Notes on a minibinder against a carboxymuconolactone decarboxylase-like protein

The starting design is a helical minibinder of 87 residues, and its target is a carboxymuconolactone decarboxylase-like domain-containing protein from Bacteroidota. All structures and effects here are computed, and none comes from experiment.

Target sequence: MLHVIKHRLDVWAEHPQYWEHMLAIDKRLYASSISRRLIELIKIRASQINKCVYCIDYHTEEAIAHGESPRRIFLLSAWAESPLFTDVEKAVLQATEEITHISERGLTDTTYQQLERYFSKSEIADLIVMICHINFLNRVGIATGTVAT

Starting design: SEEVRREFYRVMREAARLPADPDTAHVRRKLEQRAGEAGRRYERAERAGAPPSYLEAILYIMERILDSGRDFKKVLEERARERAARQ

Structure prediction before any mutation:
């Protein structure tokens, strides 16, 4: 028997101010010096870990629309073993894993030091907020039963 | 919002003149679906007297979709050039 996911409610319509504040954060992050390609990788990987179907579908299609390789997306769930991702991308993806699984080990000093090799303090702040931002959206989407169509 | 929607569909009509590509085919469908959904959300919110800040948030999403459409057109243009170069 297939498990049917039912939509429960639209939080953003019920309380528009929450959506407005989350979009203000989103707008700031897309205006940062963090590349769009990297933003979409973060969003896809976090969404895969959290198993947010709507978010995976949305951000996978966004990445492809902006020129991302479908092959890189296919291998993203095993990014650490793939030569298709740069050392910079792998540092960010490791931080994405750790912050998404925050209760296990937090963000480890080793991972933070790797970020410091490639990013300014300002950029690391943006990366941390980006990872938290997509995790928040994943949780709202899952809790409300929002599905891809 | 009408201006952003008009520009989006103009961009997508130009993109439709480019060769079909199995890797990108359903991206067009998804972009058009998202644009339609955002437009309908804007219209419903406007009729319901929603605050200007909420309408602007929807417009931001519509502008993001337009930006994605522009980049998608560039992706299709690049693929068309690559295809022509192989022939």
């Amino acid at each position: 028997m297939l498990h049917v996911i039912k939509h429960r409610l639209d939080v953003w319509a019920e309380h528009p101010q929450y959506w407005e504040h989350m979009l203000a954060i989103d707008k700031r992050l897309y205006a940062s010096s963090i590349s769009r390609r990297l933003i979409e990788l973060i969003k896809i990987r976090a969404s895969q870990i959290n198993k947010c179907v709507y978010c995976i579908d949305y951000h996978t299609e966004e990445a492809i629309a902006h020129g991302e390789s479908p092959r890189r997306i296919f291998l993203l769930s095993a990014w650490a073993e793939s030569p298709l991702f740069t050392d910079v991308e792998k540092a960010v993806l490791q931080a994405t894993e750790e912050i998404t699984h925050i209760s296990e080990r937090g963000l480890t000093d080793t991972t933070y030091q790797q970020l410091e090799r490639y990013f300014s303090k300002s950029e690391i702040a943006d990366l941390i907020v980006m990872i938290c931002h997509i995790n928040f959206l994943n949780r709202v989407g899952i809790a409300t039963g929002t599905v891809a169509t | 919002s009408e201006e952003v929607r008009r520009e989006f569909y103009r961009v997508m009509r130009e993109a439709a003149r480019l060769p079909a590509d199995p890797d990108t085919a359903h991206v067009r469908r998804k972009l058009e679906q998202r644009a339609g959904e955002a437009g309908r959300r804007y219209e419903r919110a406007e009729r319901a007297g929603a605050p200007p800040s909420y309408l602007e948030a929807i417009l931001y999403i519509m502008e993001r979709i337009l930006d994605s459409g522009r980049d998608f057109k560039k992706v299709l243009e690049e693929r068309a050039r690559e295809r022509a170069a192989r022939q």

The binder sits on a largely helical surface. Its helix 2 sets His26, Val27, Lys30 and Arg34 against the target's stretch from Asp57 to Ala65. Its helix 3 covers target Trp19 and Leu23, passes Asp26 and Tyr30, and reaches Ala65 and His66. Each round is made from and compared with the template, the best design so far.

Round 1 tries Ser68Asp in helix 3, and the predicted effect is strongly negative. The serine hydrogen bonds to target Glu62 and His66, whereas the variant cannot be placed reliably. A negative charge beside Glu62 probably turns attraction into repulsion.

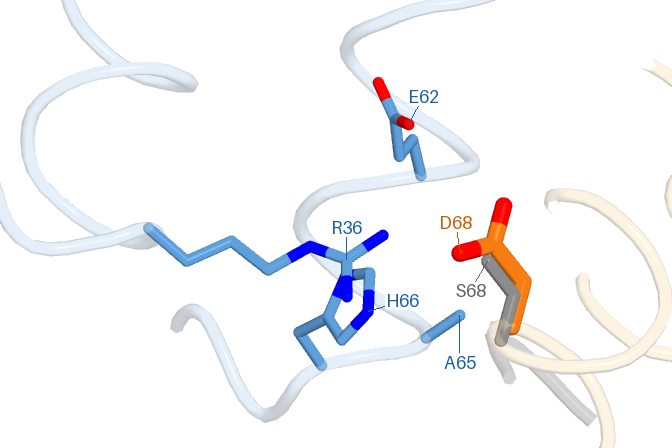
Ser68Asp, with the old side chain in gray, the new in orange, and target Arg36, Glu62, Ala65 and His66 in blue. Dashes in these pictures mark polar contacts in a single prediction; the text follows the consensus of the predictions, so the two can differ.

Round 2, Ser68Thr, leaves predicted binding about the same. Threonine keeps the hydrogen bond to target Glu62 but only rests against His66. Binder Val75 gains contact with target His66 and Gly67, while binder Phe72 loses its backbone hydrogen bond to target Ala65. These changes seem to cancel, and serine stays.

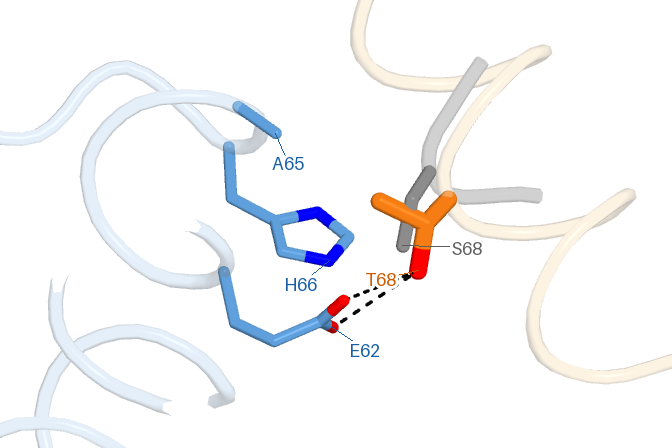
Ser68Thr beside target Glu62, Ala65 and His66.

In round 3, Arg34Lys in helix 2 gives a poorer predicted binder. Lysine preserves the contacts with target Tyr58 but drops the salt bridge to Glu62, and binder Ile58 comes away from target Trp19. Arginine's longer reach and broad charged tip may let it serve Tyr58 and Glu62 together.

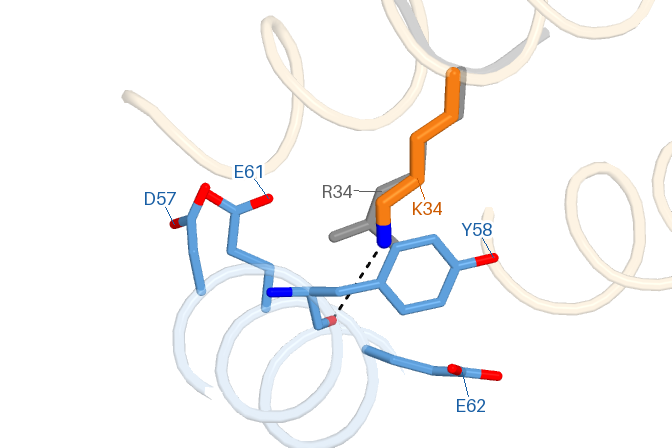
Arg34Lys among target Asp57, Tyr58, Glu61 and Glu62.

Round 4 puts Arg64Pro into helix 3, and the variant is a far poorer predicted binder. Arginine pairs with target Asp26 and both hydrogen bonds to and lies against Tyr30. With proline, no dependable binding mode emerges. It cannot supply those polar contacts and probably distorts the helix too.

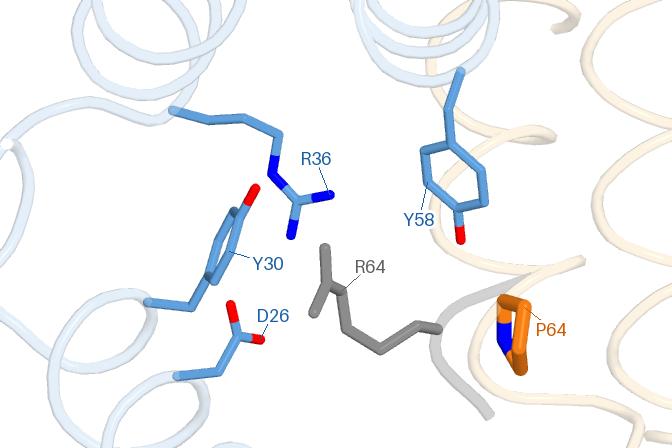
Arg64Pro laid onto the template's pose, with target Asp26, Tyr30, Arg36 and Tyr58.

Round 5 tests Arg29Asn in helix 2, with a neutral predicted effect. The arginine only grazes target Thr149 and the asparagine has no consistent partner, so little seems to depend on this position. Binder Ser68 gains some packing against target His66, but the edit is not kept.

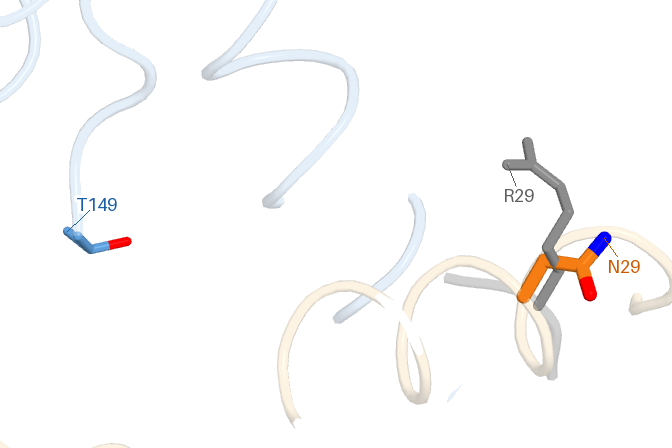
Arg29Asn near target Thr149.

For Val27Gly in round 6, the predicted effect is large and negative. The valine, in helix 2, nestles against target Ile64 and Ala65, and without it the binder's placement becomes uncertain. Glycine removes that nonpolar contact and may also loosen the helix.

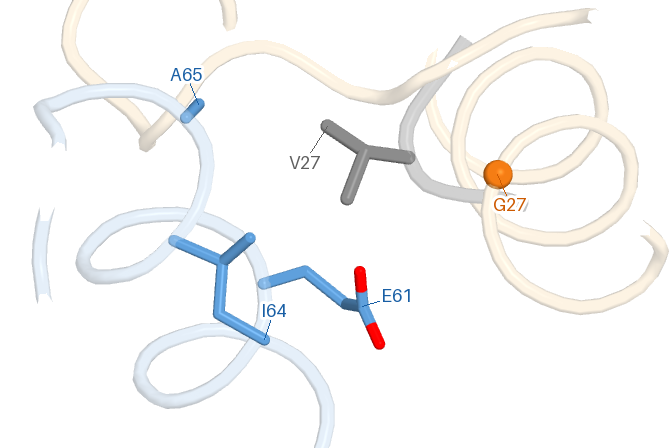
Val27Gly overlaid on the template's pose, with target Glu61, Ile64 and Ala65.

Round 7, Phe72Trp in helix 3, yields a much poorer predicted binder. The backbone hydrogen bond to target Ala65 survives, but the packing against that residue is lost. The larger ring system may not fit where the phenyl ring sits.

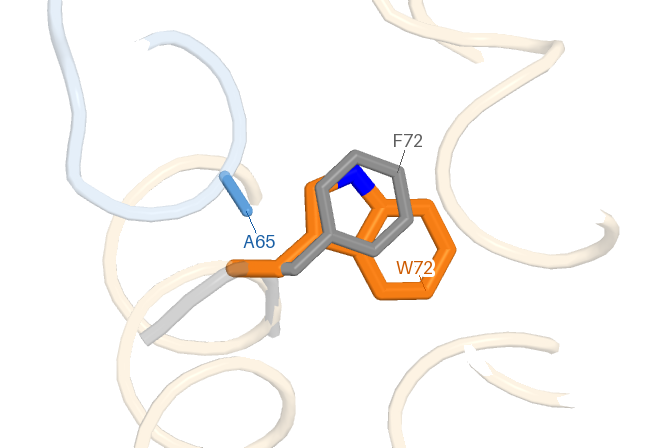
Phe72Trp next to target Ala65.

Round 8 makes Tyr54Lys early in helix 3, and predicted binding is essentially unchanged. Tyrosine lies against target Pro16 and Trp19, while lysine merely brushes Glu20. Binder Arg34 also trades its hydrogen bond to the backbone of target Tyr58 for a salt bridge with Glu61. Either that compensates or the tyrosine contributes little. The template stands.

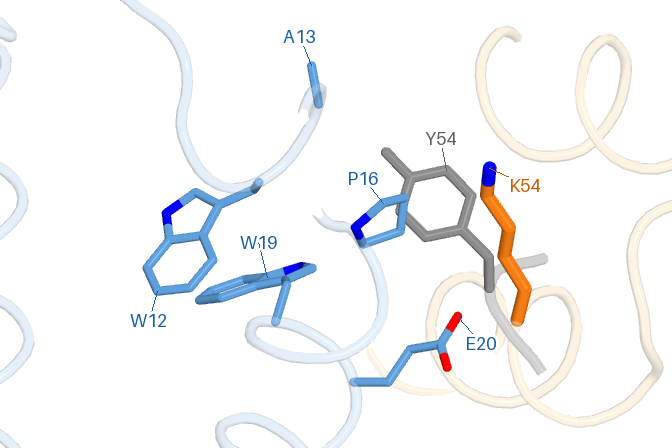
Tyr54Lys with target Trp12, Ala13, Pro16, Trp19 and Glu20.

Round 9 tries Phe72Leu, and the predicted effect is negative. Leucine retains both the packing and the backbone hydrogen bond with target Ala65, and binder Arg34 makes the same trade as in round 8. The contacts offer no clear reason for the decline.

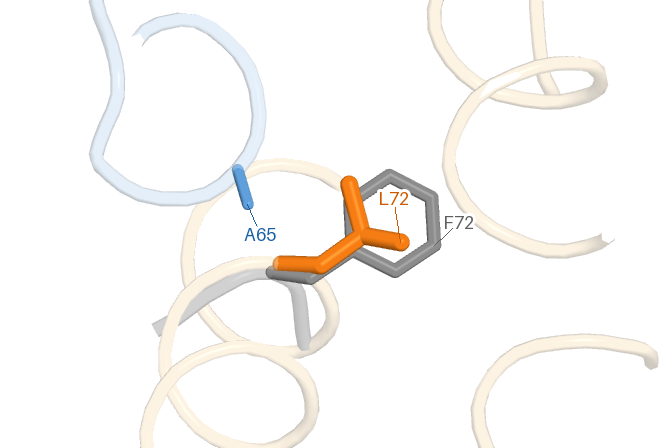
Phe72Leu next to target Ala65.

Round 10 combines Arg34His/Arg41Val/Phe72Ile and produces a far poorer predicted binder. In the template, binder Arg34 and Arg41 form salt bridges with target Glu62 and Asp10 respectively, and binder Phe72 touches target Ala65. The variant has no trustworthy modelled placement. Removing two positive charges that face acidic residues is a plausible cause, but the edits cannot be judged separately.

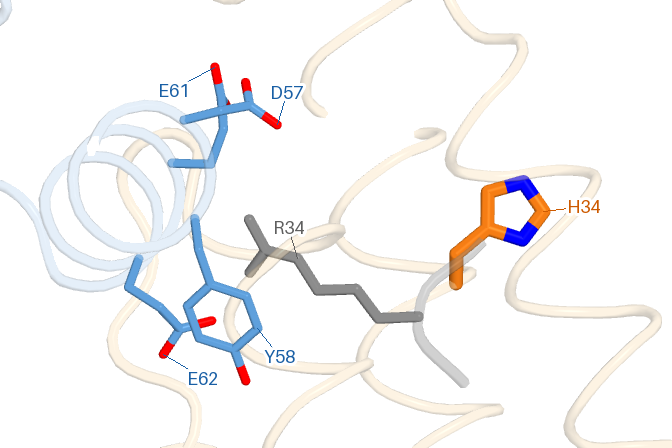
Arg34His laid onto the template's pose, with target Asp57, Tyr58, Glu61 and Glu62.

In round 11, Asp71Asn in helix 3 makes no appreciable difference to predicted binding. Asparagine still leans on target His66 but loses the hydrogen bond to it, suggesting that neither this bond nor the negative charge is essential. The edit is set aside.

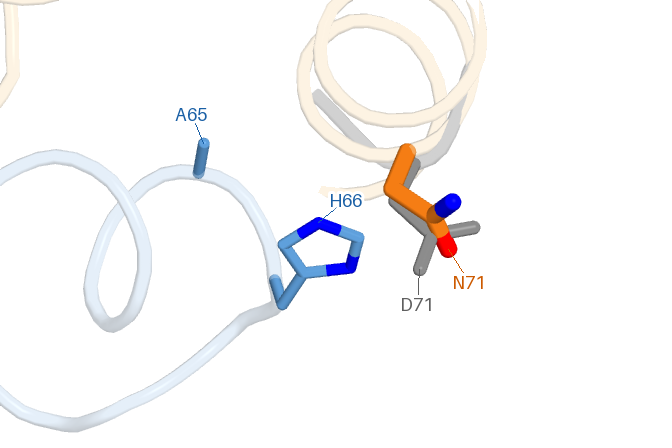
Asp71Asn beside target Ala65 and His66.

Round 12 tests Val27Tyr, and the predicted effect is strongly negative. Where valine fits against target Ile64 and Ala65, tyrosine leaves the complex without a convincing arrangement, probably through crowding. Together with the glycine result, this suggests a site suited to a modest nonpolar side chain.

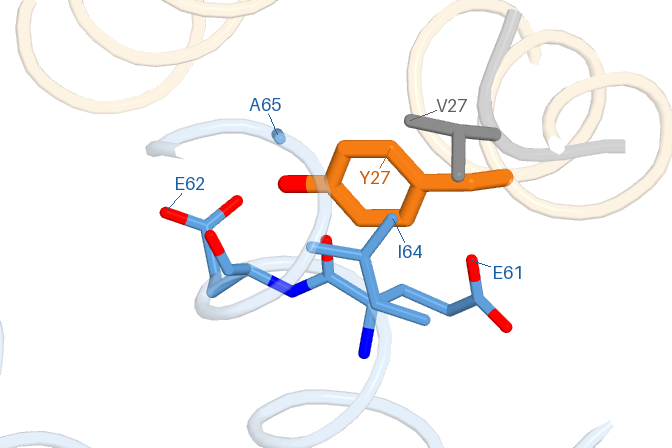
Val27Tyr overlaid on the template's pose, with target Glu61, Glu62, Ile64 and Ala65.

Round 13 combines Lys30Arg/Arg41Met/Asp71Ser and produces a better predicted binder. In helix 2, Arg30 keeps the lysine's salt bridge to target Asp57 and adds one to Glu61, while binder Met41 gives up the arginine's bridge to target Asp10 and settles against Trp19. Binder Ser71 holds target His66 much as aspartate does, and binder Arg34 exchanges its hydrogen bond to target Tyr58 for a bridge to Glu61. Fuller pairing with the acidic patch and more nonpolar cover for the tryptophan may both help, though no edit is isolated. All three enter the template.

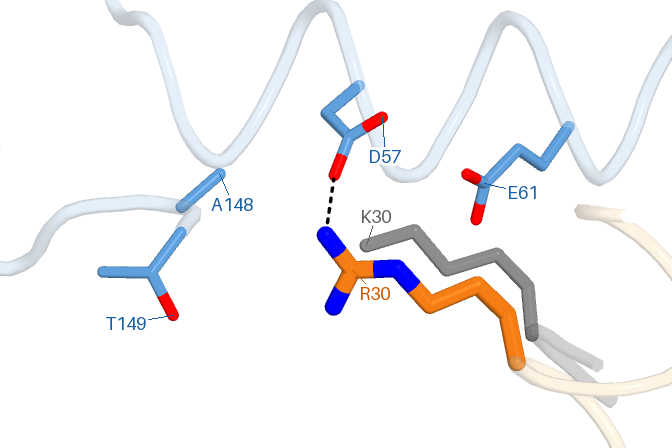
Lys30Arg with target Asp57, Glu61, Ala148 and Thr149.

Round 14 applies Phe72Ile to this new template, with a negative predicted effect. Isoleucine makes the same kinds of contact with target Ala65 as phenylalanine, so these do not explain the result. Its branching close to the backbone may suit the helix less well.

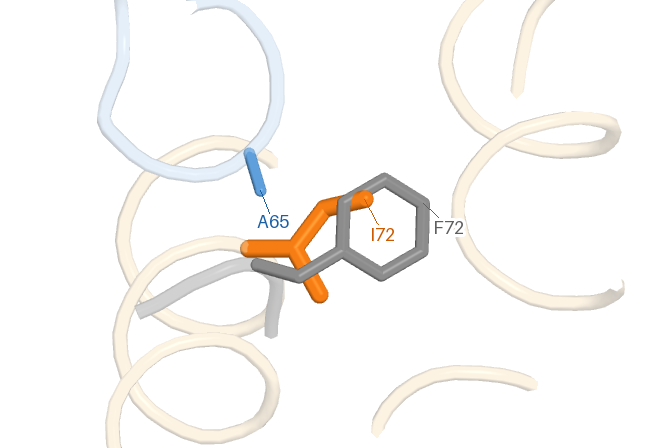
Phe72Ile next to target Ala65.

Ala57Met, in round 15, is a poorer predicted binder. The alanine in helix 3 sits against target Trp19, whereas methionine reaches to Glu20 and Leu23. Binder Met41 loses target Trp19, binder Ser53 loses a hydrogen bond to target Glu20, and binder Arg34 swaps its bridge to target Glu61 for a hydrogen bond to Tyr58. The longer side chain seems to disturb a close fit around the tryptophan.

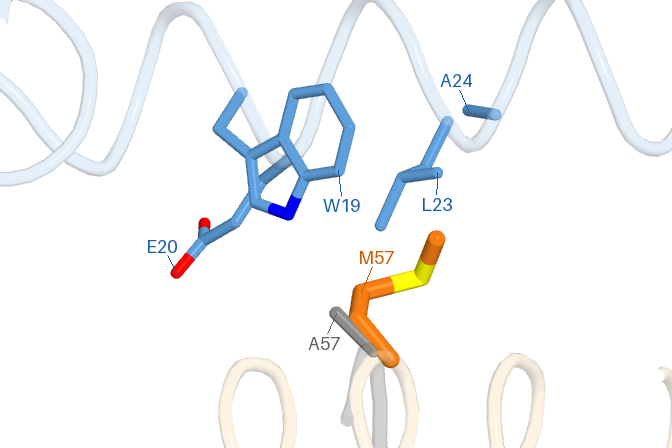
Ala57Met among target Trp19, Glu20, Leu23 and Ala24.

Round 16 tries Phe72Leu on the current template, and the predicted effect is positive. Packing and backbone hydrogen bonding with target Ala65 persist, leaving the gain unexplained by contacts. The same edit is unfavorable in round 9, so its value appears to depend on the round 13 edits, perhaps the neighboring binder Ser71. Leu72 is carried forward.

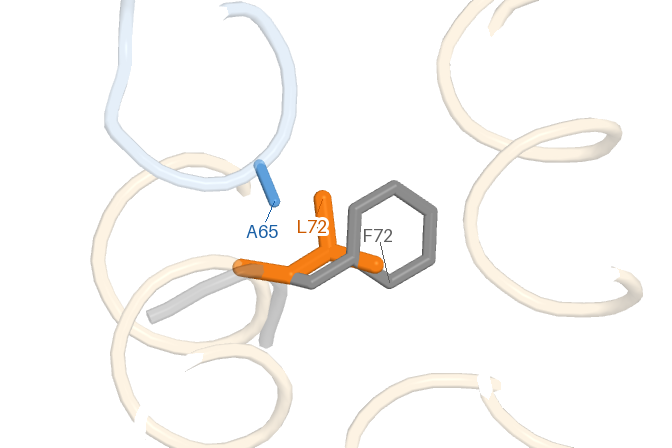
Phe72Leu beside target Ala65.

Round 17 places Leu31Lys in helix 2, giving a far poorer predicted binder. Leucine has only marginal contact with target Glu62, yet the variant finds no reliable position on the target. The leucine may support the binder's own helix packing, where a charge would be costly.

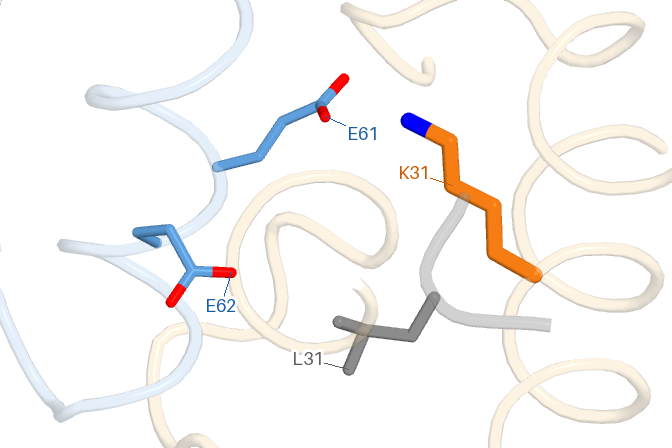
Leu31Lys laid onto the template's pose, with target Glu61 and Glu62.

Round 18 makes Tyr54His, and the variant is a better predicted binder. In this template the tyrosine lies against target Pro16, Trp19 and Glu20. Histidine lets go of Pro16, stays on Trp19 and hydrogen bonds to Glu20. A compact polar ring seems well matched to adjacent aromatic and acidic partners, and the edit is kept.

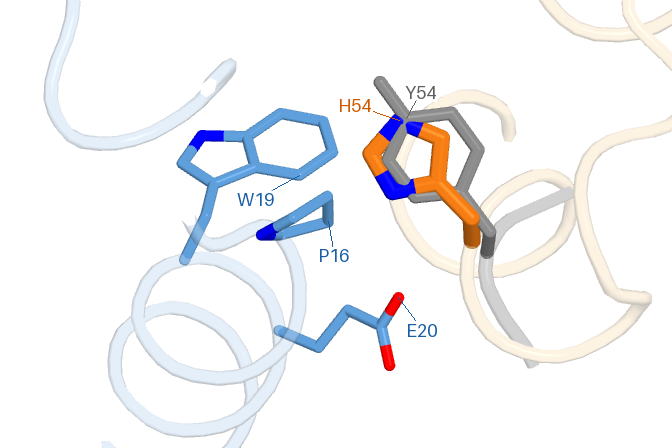
Tyr54His with target Pro16, Trp19 and Glu20.

The best design in the series carries Lys30Arg/Arg41Met/Tyr54His/Asp71Ser/Phe72Leu. It is a far better predicted binder than the start, and its interface is modelled with confidence.

Final design: SEEVRREFYRVMREAARLPADPDTAHVRRRLEQRAGEAGRMYERAERAGAPPSHLEAILYIMERILDSGRSLKKVLEERARERAARQ

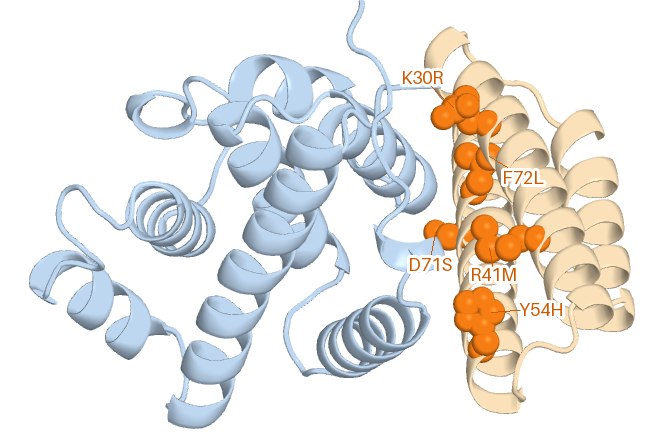
The whole final complex, with the target in pale blue, the binder in pale orange and side chains that differ from the start as orange spheres.

Against this target, the predictions favor arginines at binder positions 30 and 34, facing the acidic patch of target Asp57, Glu61 and Glu62, with valine at binder position 27 on target Ile64 and Ala65. Around target Trp19 they favor close nonpolar cover from binder Met41, Ile58, Ile61 and a small Ala57, plus binder His54, which also reaches target Glu20. The best design also keeps binder Tyr60 and Arg64 on target Asp26, and binder Asp67 on target Arg36. Near target His66, small polar side chains suit binder positions 68 and 71, while leucine is preferred at 72 only in the background containing Arg30, Met41 and Ser71.

On the binder, the predictions disfavor aspartate at 68, proline at 64, lysine at 31 or 34, glycine or tyrosine at 27, methionine at 57, and tryptophan or isoleucine at 72.